Engineer: The target is a CDI immunity protein domain-containing protein: MRVRIKYSGKYVSEYSPMINYFNRLNDKDFKEAITLFSKDCGFGIDYYSCSFASNWHPLEDGYFESGVQFVDSSGGNERKVIVDYATFYKFLKMACDDYLEDHPEEQNKVEEALKTIRDRYNI

The starting design is a 72-residue minibinder: NQIEQLVKAAKRQLRLALAYKMKETLSPEERKEKYKEGLKIFEKKIEEILSKTEEEARAFVRKLLKEIVEQV

In silico complex, binder last:
Amino acid sequence: MRVRIKYSGKYVSEYSPMINYFNRLNDKDFKEAITLFSKDCGFGIDYYSCSFASNWHPLEDGYFESGVQFVDSSGGNERKVIVDYATFYKFLKMACDDYLEDHPEEQNKVEEALKTIRDRYNI
Amino acid sequence: NQIEQLVKAAKRQLRLALAYKMKETLSPEERKEKYKEGLKIFEKKIEEILSKTEEEARAFVRKLLKEIVEQV
């Protein structure tokens, strides 16, 4: 397990599905997630998922109008949070900074993906 | 139940992966039909998960979802 987001009690408990998502991805899955996020697509593995409002059609049961939804089912129940795009980006940036400590050669690619995401949501 | 939650999570992952694959080419109704096709394959094969440990079940689901996305 890799702790990408330091969980020191500063953050509201409802953010735990998002924090757990970023903290439970190994480096291979994290790289795939960033690539998909830059293409406006969610990514899920095992008990964890991240999806954008644009990934859902209004006629679908799981539809939400705006933001980013994280679902964590690892505790034997389903925990969910929908965060706004600025909050998503803040935690994504923290997770990317941690990833780049071990992968400095990927800095330009990761920063380009982050810029694409910022531009998409006017952050 | 841990396995039940894994299966439920797998269905969300399948939907996301199929939606991405077909994002530019299919209407919402066509994407819904493709998800139904993928879900049929999933439900046919997912019963094997009952004989697996939690670690084995995670690996099985990852492989199954990749196969379905490729097939559909």
């Amino acid at each position: 397990m890799r702790v990408r987001i330091k969980y020191s009690g500063k953050y509201v408990s409802e953010y735990s599905p998002m924090i757990n998502y970023f903290n439970r991805l190994n480096d291979k899955d994290f790289k795939e997630a960033i690539t998909l996020f830059s293409k406006d697509c969610g990514f899920g593995i095992d008990y964890y998922s991240c999806s954008f409002a644009s990934n859902w059609h209004p006629l679908e049961d799981g539809y939400f109008e705006s933001g980013v939804q994280f679902v964590d089912s690892s505790g034997g129940n389903e925990r969910k949070v929908i965060v706004d795009y600025a909050t998503f980006y803040k935690f994504l940036k923290m997770a990317c900074d941690d990833y780049l400590e071990d992968h400095p050669e990927e800095q330009n690619k990761v920063e380009e993906a982050l810029k694409t995401i910022r531009d998409r949501y006017n952050i | 139940n841990q396995i039940e939650q894994l299966v439920k999570a797998a269905k969300r992952q399948l939907r996301l992966a199929l939606a991405y694959k077909m994002k530019e080419t299919l209407s919402p109704e066509e994407r819904k039909e493709k998800y139904k096709e993928g879900l049929k394959i999933f439900e046919k094969k997912i019963e094997e998960i009952l004989s697996k440990t939690e670690e084995e079940a995670r690996a099985f689901v990852r492989k199954l979802l990749k196969e379905i996305v490729e097939q559909v």

How does it sit?

Analyst: Its first helix runs along the target from Tyr47 to Cys41 and Trp56, while its third helix meets target Ile45, Asp46 and Tyr47. All structures and outcomes here are predictions rather than measurements, and real binding may differ. Each variant mutates the template, the best binder so far.

Engineer: Take leucine 6 to tryptophan with leucine 16 to serine. Leu6 rests on target Asp46 and Tyr47, and Leu16 on target Ser51 and Asn55. Is affinity predicted to rise or fall?

Analyst: Predicted affinity falls sharply. The variant cannot be placed reliably on the target, so no contacts explain the loss, and neither mutation can be blamed alone.

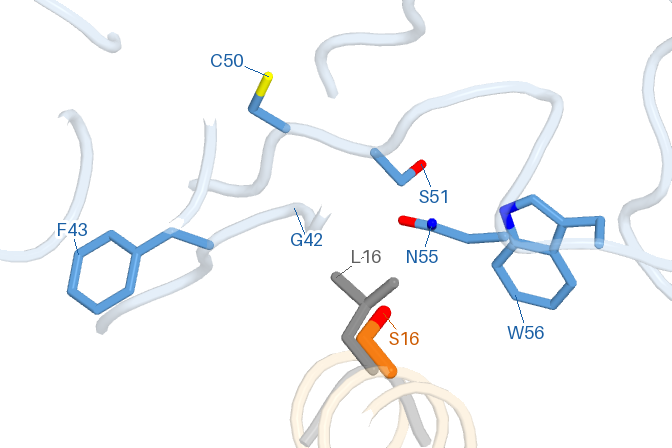
Leucine 16 to serine, with the old side chain gray, the new one orange and target residues, including Ser51 and Asn55, blue. These views use one predicted model apiece and draw its polar contacts as dashes; the description keeps to bonds found in a majority of the models.

Engineer: Binder Tyr20 lies against target Leu36, Lys39 and Cys41. Should tyrosine 20 to phenylalanine give a stronger or weaker binder?

Analyst: Neither; it is predicted to bind equivalently. Phe20 keeps target Lys39 and Cys41 but leaves Leu36, and binder Arg15 loses a hydrogen bond to target Asn55. The hydroxyl seems to add little.

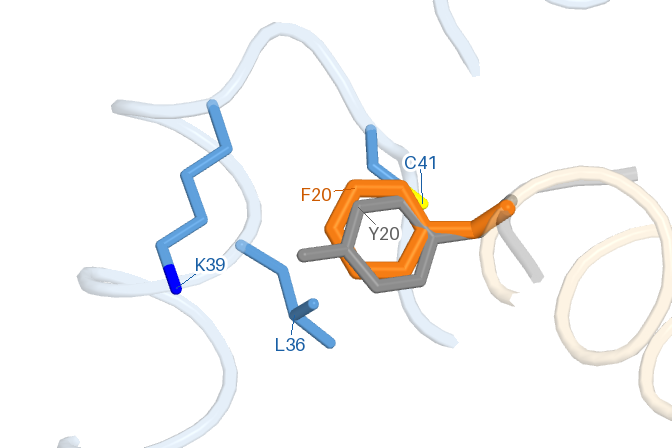
Tyrosine 20 to phenylalanine beside target Leu36, Lys39 and Cys41.

Engineer: Binder Ala9 touches target Tyr47, while Arg12 meets target Val71, hydrogen-bonds to Ser73 and pairs with Glu78. Does alanine 9 to arginine with arginine 12 to leucine lose affinity?

Analyst: Yes, a loss is predicted. Arg9 takes over the Glu78 salt bridge and touches target Tyr47, Val71 and Ser73, while Leu12 meets target Trp56. The Ser73 hydrogen bond goes, as do some contacts elsewhere, so the relocated arginine may be an incomplete substitute.

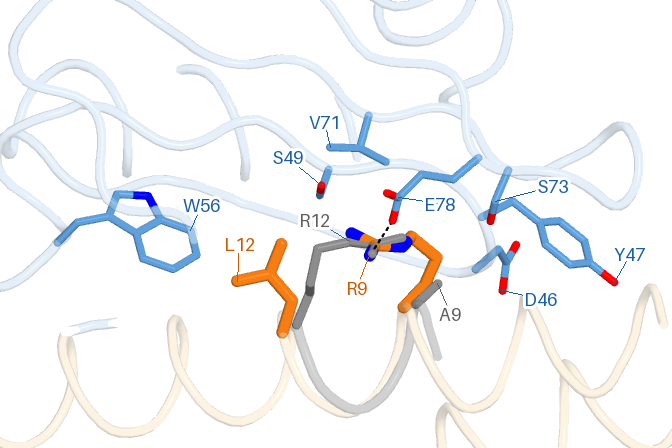
Alanine 9 to arginine and arginine 12 to leucine near target Tyr47, Trp56 and Glu78.

Engineer: Consider alanine 9 to threonine with leucine 16 to histidine, replacing the contacts on target Tyr47 and on Ser51 and Asn55. Is affinity gained or lost?

Analyst: A large loss is predicted. Thr9 touches target Asp46 and Tyr47, and His16 hydrogen-bonds to target Ser51. Binder Gln13 shifts its hydrogen bond from the backbone of target Asp46 to Gly44. Bulk at 9 or polarity at 16 may unsettle the helix.

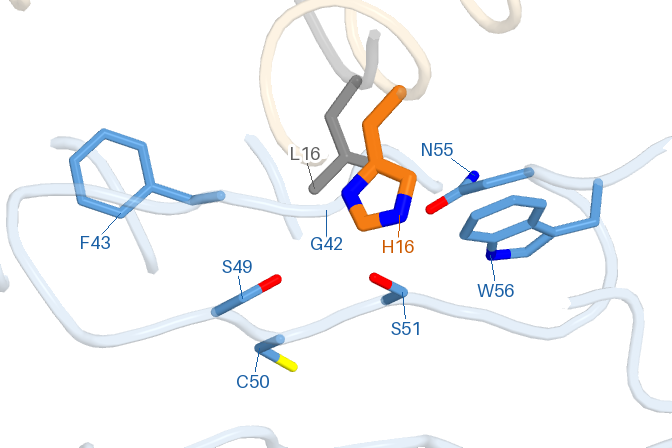
Leucine 16 to histidine near target Phe43, Ser51 and Asn55.

Engineer: Binder Gln2 leans on target Tyr47 and hydrogen-bonds to it. Is the glutamine 2 to arginine variant stronger or weaker?

Analyst: Neither; modelled binding is about equal. Arg2 still touches Tyr47 without the hydrogen bond, which suggests that bond is dispensable.

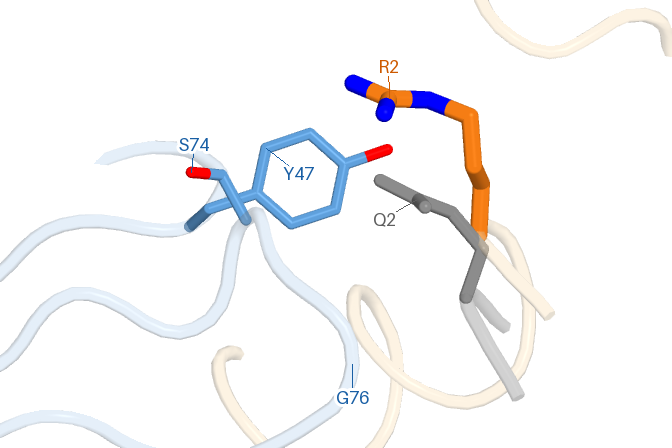
Glutamine 2 to arginine beside target Tyr47, Ser74 and Gly76.

Engineer: Does glutamine 2 to asparagine, at that same contact with target Tyr47, lose affinity?

Analyst: No, predicted affinity is preserved. The shorter amide also keeps the contact and drops the hydrogen bond, so this end of the helix appears tolerant.

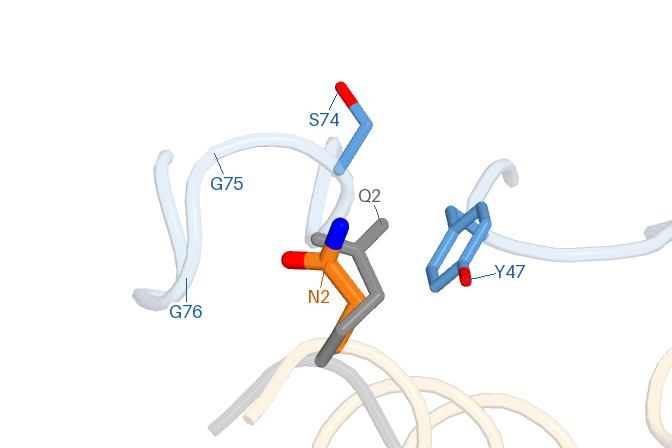
Glutamine 2 to asparagine beside target Tyr47 and Ser74 through Gly76.

Engineer: Binder Leu6 covers target Asp46 and Tyr47. Does leucine 6 to isoleucine gain or lose affinity?

Analyst: It is expected to lose affinity. Ile6 keeps Tyr47 but no longer reaches Asp46. The two side chains are the same size, so branching nearer the backbone probably fits this loop less well.

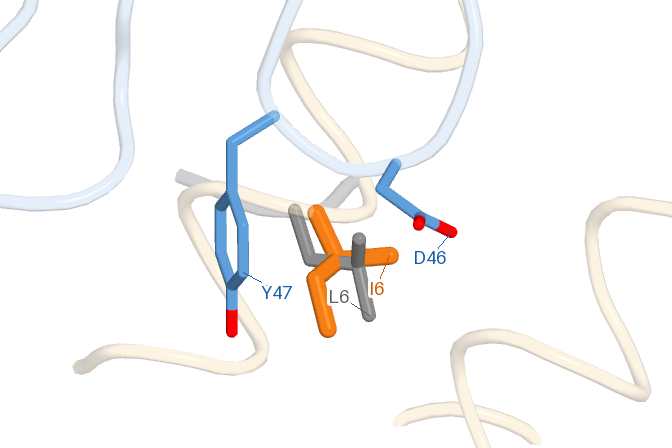
Leucine 6 to isoleucine against target Asp46 and Tyr47.

Engineer: Arg31, in the binder's second helix, has no lasting contact with the target. Is arginine 31 to proline stronger or weaker?

Analyst: Neither; computed binding is equivalent. Pro31 also stays off the interface, which may be why even a residue that often disrupts helices is tolerated. The starting design remains the template.

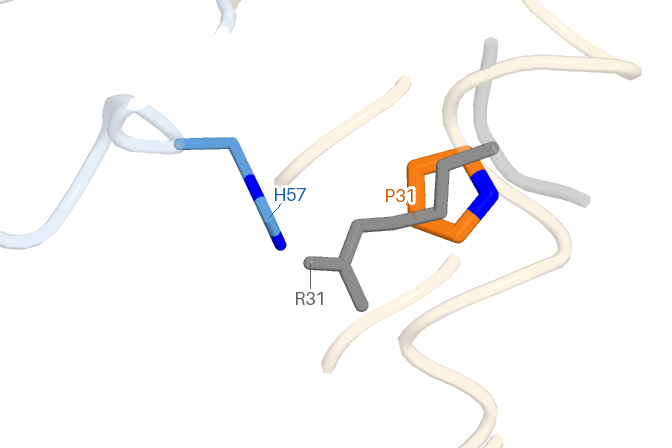
Arginine 31 to proline, shown with target His57.

Engineer: Tyrosine 20 to alanine removes the ring lying on target Leu36, Lys39 and Cys41. Does this variant lose affinity?

Analyst: No, it gains a great deal of predicted affinity and becomes the template. Ala20 touches only Cys41, and binder Lys23 gains a hydrogen bond to the backbone of target Asp40, though a few contacts elsewhere go. Since phenylalanine makes no difference, the ring's bulk probably keeps the binder from settling against this loop.

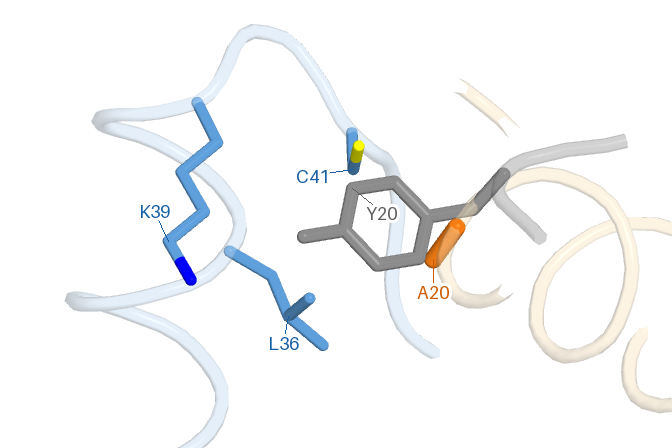
Tyrosine 20 to alanine beside target Leu36, Lys39 and Cys41.

Engineer: Now leucine 6 to phenylalanine with glutamine 13 to tyrosine. Leu6 sits on target Asp46 and Tyr47; Gln13 touches target Gly44 and Ile45 and hydrogen-bonds to the Asp46 backbone. Gain or loss?

Analyst: A large predicted loss. Phe6 keeps only Tyr47, and Tyr13 lies on target Phe43 and Gly44 without the backbone bond. Both positions let go of Asp46, a plausible cause, though their shares cannot be separated.

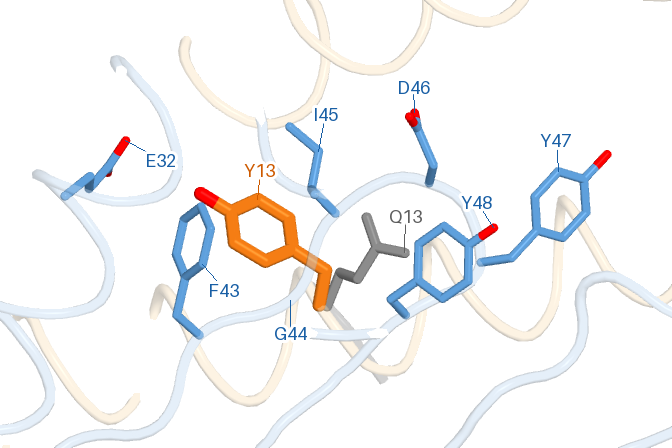
Glutamine 13 to tyrosine near target Phe43, Gly44, Ile45 and Asp46.

Engineer: Lys23, in a binder loop, forms a salt bridge with target Asp40 and hydrogen-bonds to the backbone of Lys39 and Asp40. Is lysine 23 to glutamate stronger or weaker?

Analyst: A weaker binder is predicted. Glu23 loses those bonds and only grazes target Lys39 and Cys41. A carboxylate cannot donate hydrogen bonds to backbone carbonyls, and Asp40 probably repels it.

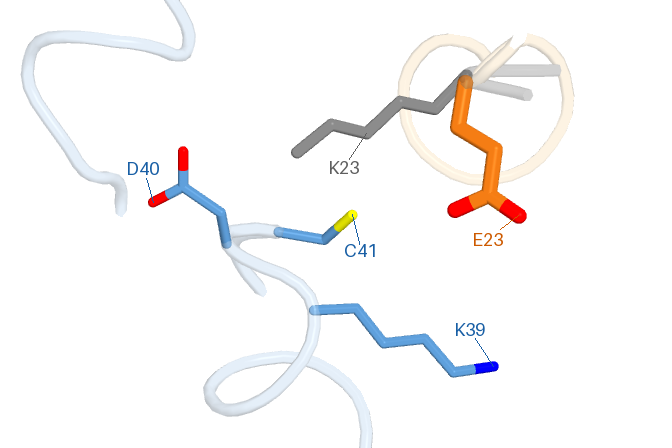
Lysine 23 to glutamate beside target Lys39, Asp40 and Cys41.

Engineer: In this template, Leu16 contacts target Gly42 and Ser51. Does leucine 16 to isoleucine lose affinity?

Analyst: No, modelled affinity holds. Ile16 keeps both contacts and adds target Phe43, so this patch seems to accept either aliphatic shape. The template keeps leucine.

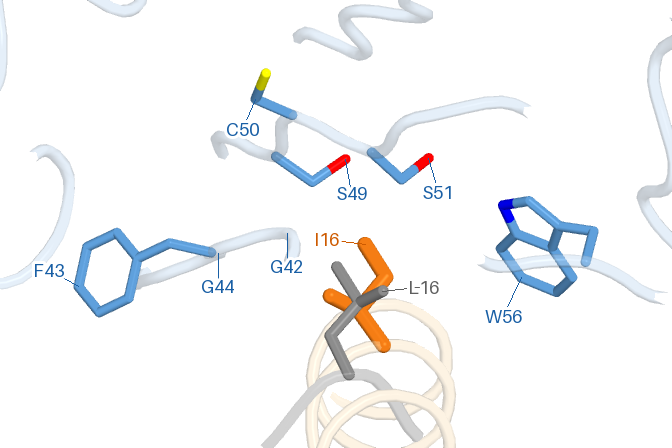
Leucine 16 to isoleucine near target Gly42, Phe43 and Ser51.

Engineer: Glutamine 13 to asparagine shortens the side chain that meets target Gly44, Ile45 and the Asp46 backbone. Is affinity gained or lost?

Analyst: A gain is predicted, and this becomes the template. Asn13 gives up Ile45 but keeps Gly44 and the backbone hydrogen bond. No new contact explains the gain; perhaps a shorter amide sacrifices less flexibility to make the same bond.

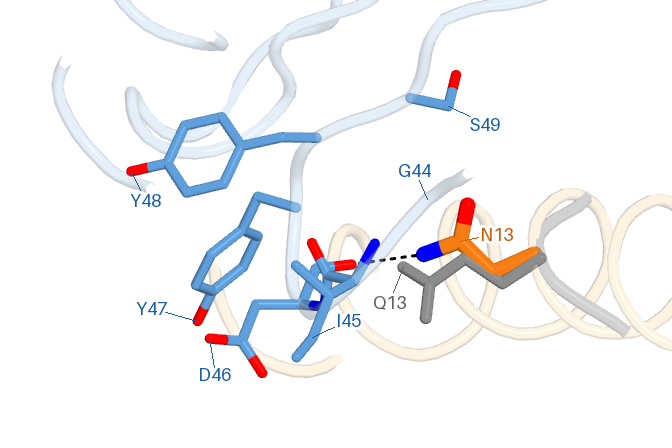
Glutamine 13 to asparagine beside target Gly44, Ile45 and Asp46.

Engineer: Binder Ala19 and Met22, both in the first helix, make no consistent target contact. Is alanine 19 to phenylalanine with methionine 22 to tyrosine stronger or weaker?

Analyst: Stronger, by prediction, and both mutations join the template. Phe19 reaches target Cys41 and Asn55, while Tyr22 stays off the interface and binder Lys23 loses its bonds to target Asp40. The surface covered by Phe19 is a likely reason, but no variant isolates it.

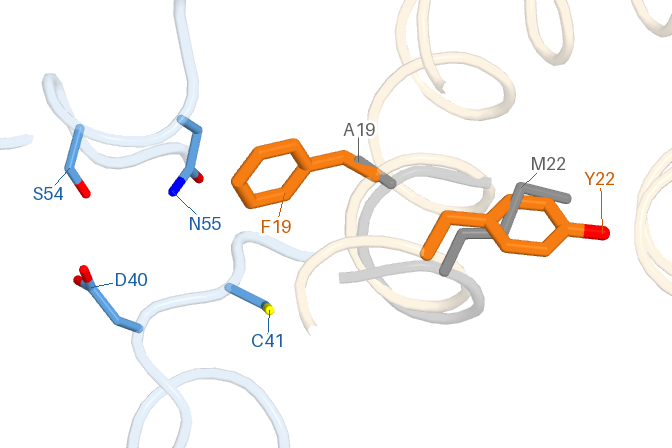
Alanine 19 to phenylalanine and methionine 22 to tyrosine, shown with target Asp40, Cys41 and Asn55.

Engineer: Binder Arg15 lies on target Trp56, pairs with Glu60 and hydrogen-bonds to the Asn55 backbone. Binder Arg62 touches target Ile45 and pairs with Asp46. Does arginine 15 to lysine with arginine 62 to asparagine lose affinity?

Analyst: No, it is expected to be preserved. Lys15 reproduces the arginine's contacts, and Asn62 keeps Ile45 while replacing the Asp46 salt bridge with a hydrogen bond. Keeping the same partners seems sufficient. The template is unchanged.

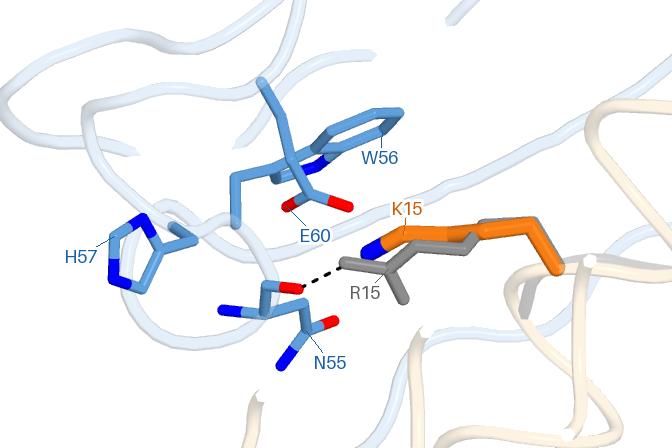
Arginine 15 to lysine beside target Asn55, Trp56 and Glu60.

Engineer: Take glutamine 2 to asparagine with glutamine 5 to leucine. Here Gln2 hydrogen-bonds to target Tyr47 and the Ser74 backbone, and Gln5 rests on target Gly76 and Asn77. Gain or loss?

Analyst: Neither; predicted affinity is conserved. Asn2 only brushes target Tyr47 and Gly76, while Leu5 keeps the glutamine's partners. These edge positions probably depend little on hydrogen bonding.

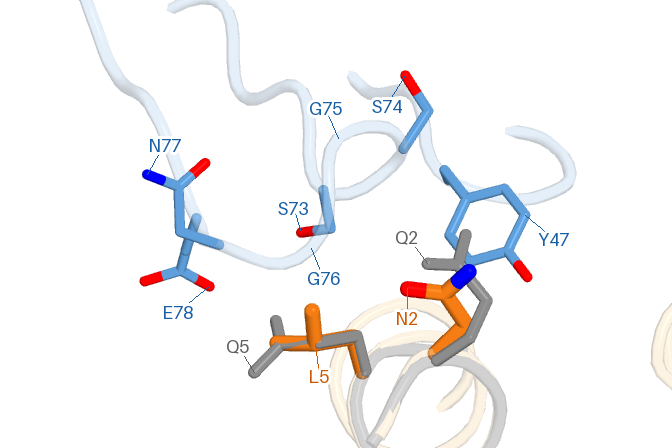
Glutamine 5 to leucine and glutamine 2 to asparagine near target Tyr47, Gly76 and Asn77.

Engineer: Which design is best overall?

Analyst: The template carrying Asn13, Phe19, Ala20 and Tyr22: NQIEQLVKAAKRNLRLALFAKYKETLSPEERKEKYKEGLKIFEKKIEEILSKTEEEARAFVRKLLKEIVEQV

It is predicted to bind far better than the start, and its interface is modelled with confidence.

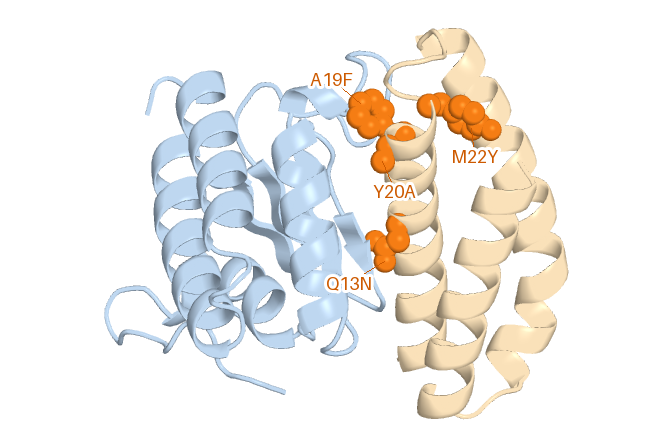
The final complex, with the target pale blue, the binder pale orange and side chains that differ from the start as orange spheres.

Engineer: What does this target want from a binder?

Analyst: The predictions favor a close fit around target Asp46 and Tyr47: leucine at binder position 6, alanine at 9 and a short amide at 13 bonding to the backbone, supported by Glu54, Arg58 and Arg62 in the binder's third helix. The best design also sets positive side chains at 8 and 12 against target Glu78, and at 15 against target Glu60.

Further along, they favor an aliphatic residue at 16 and a small one at 20, with an aromatic ring at 19 probably helping over target Cys41 and Asn55. Binder positions 2, 5 and 31 look tolerant.

They argue against a ring at 20, isoleucine at 6 and a negative charge at 23. Aromatics at 6 or 13, larger residues at 9, leucine at 12 and polar residues at 16 also look unfavorable, though that evidence comes only from paired mutations.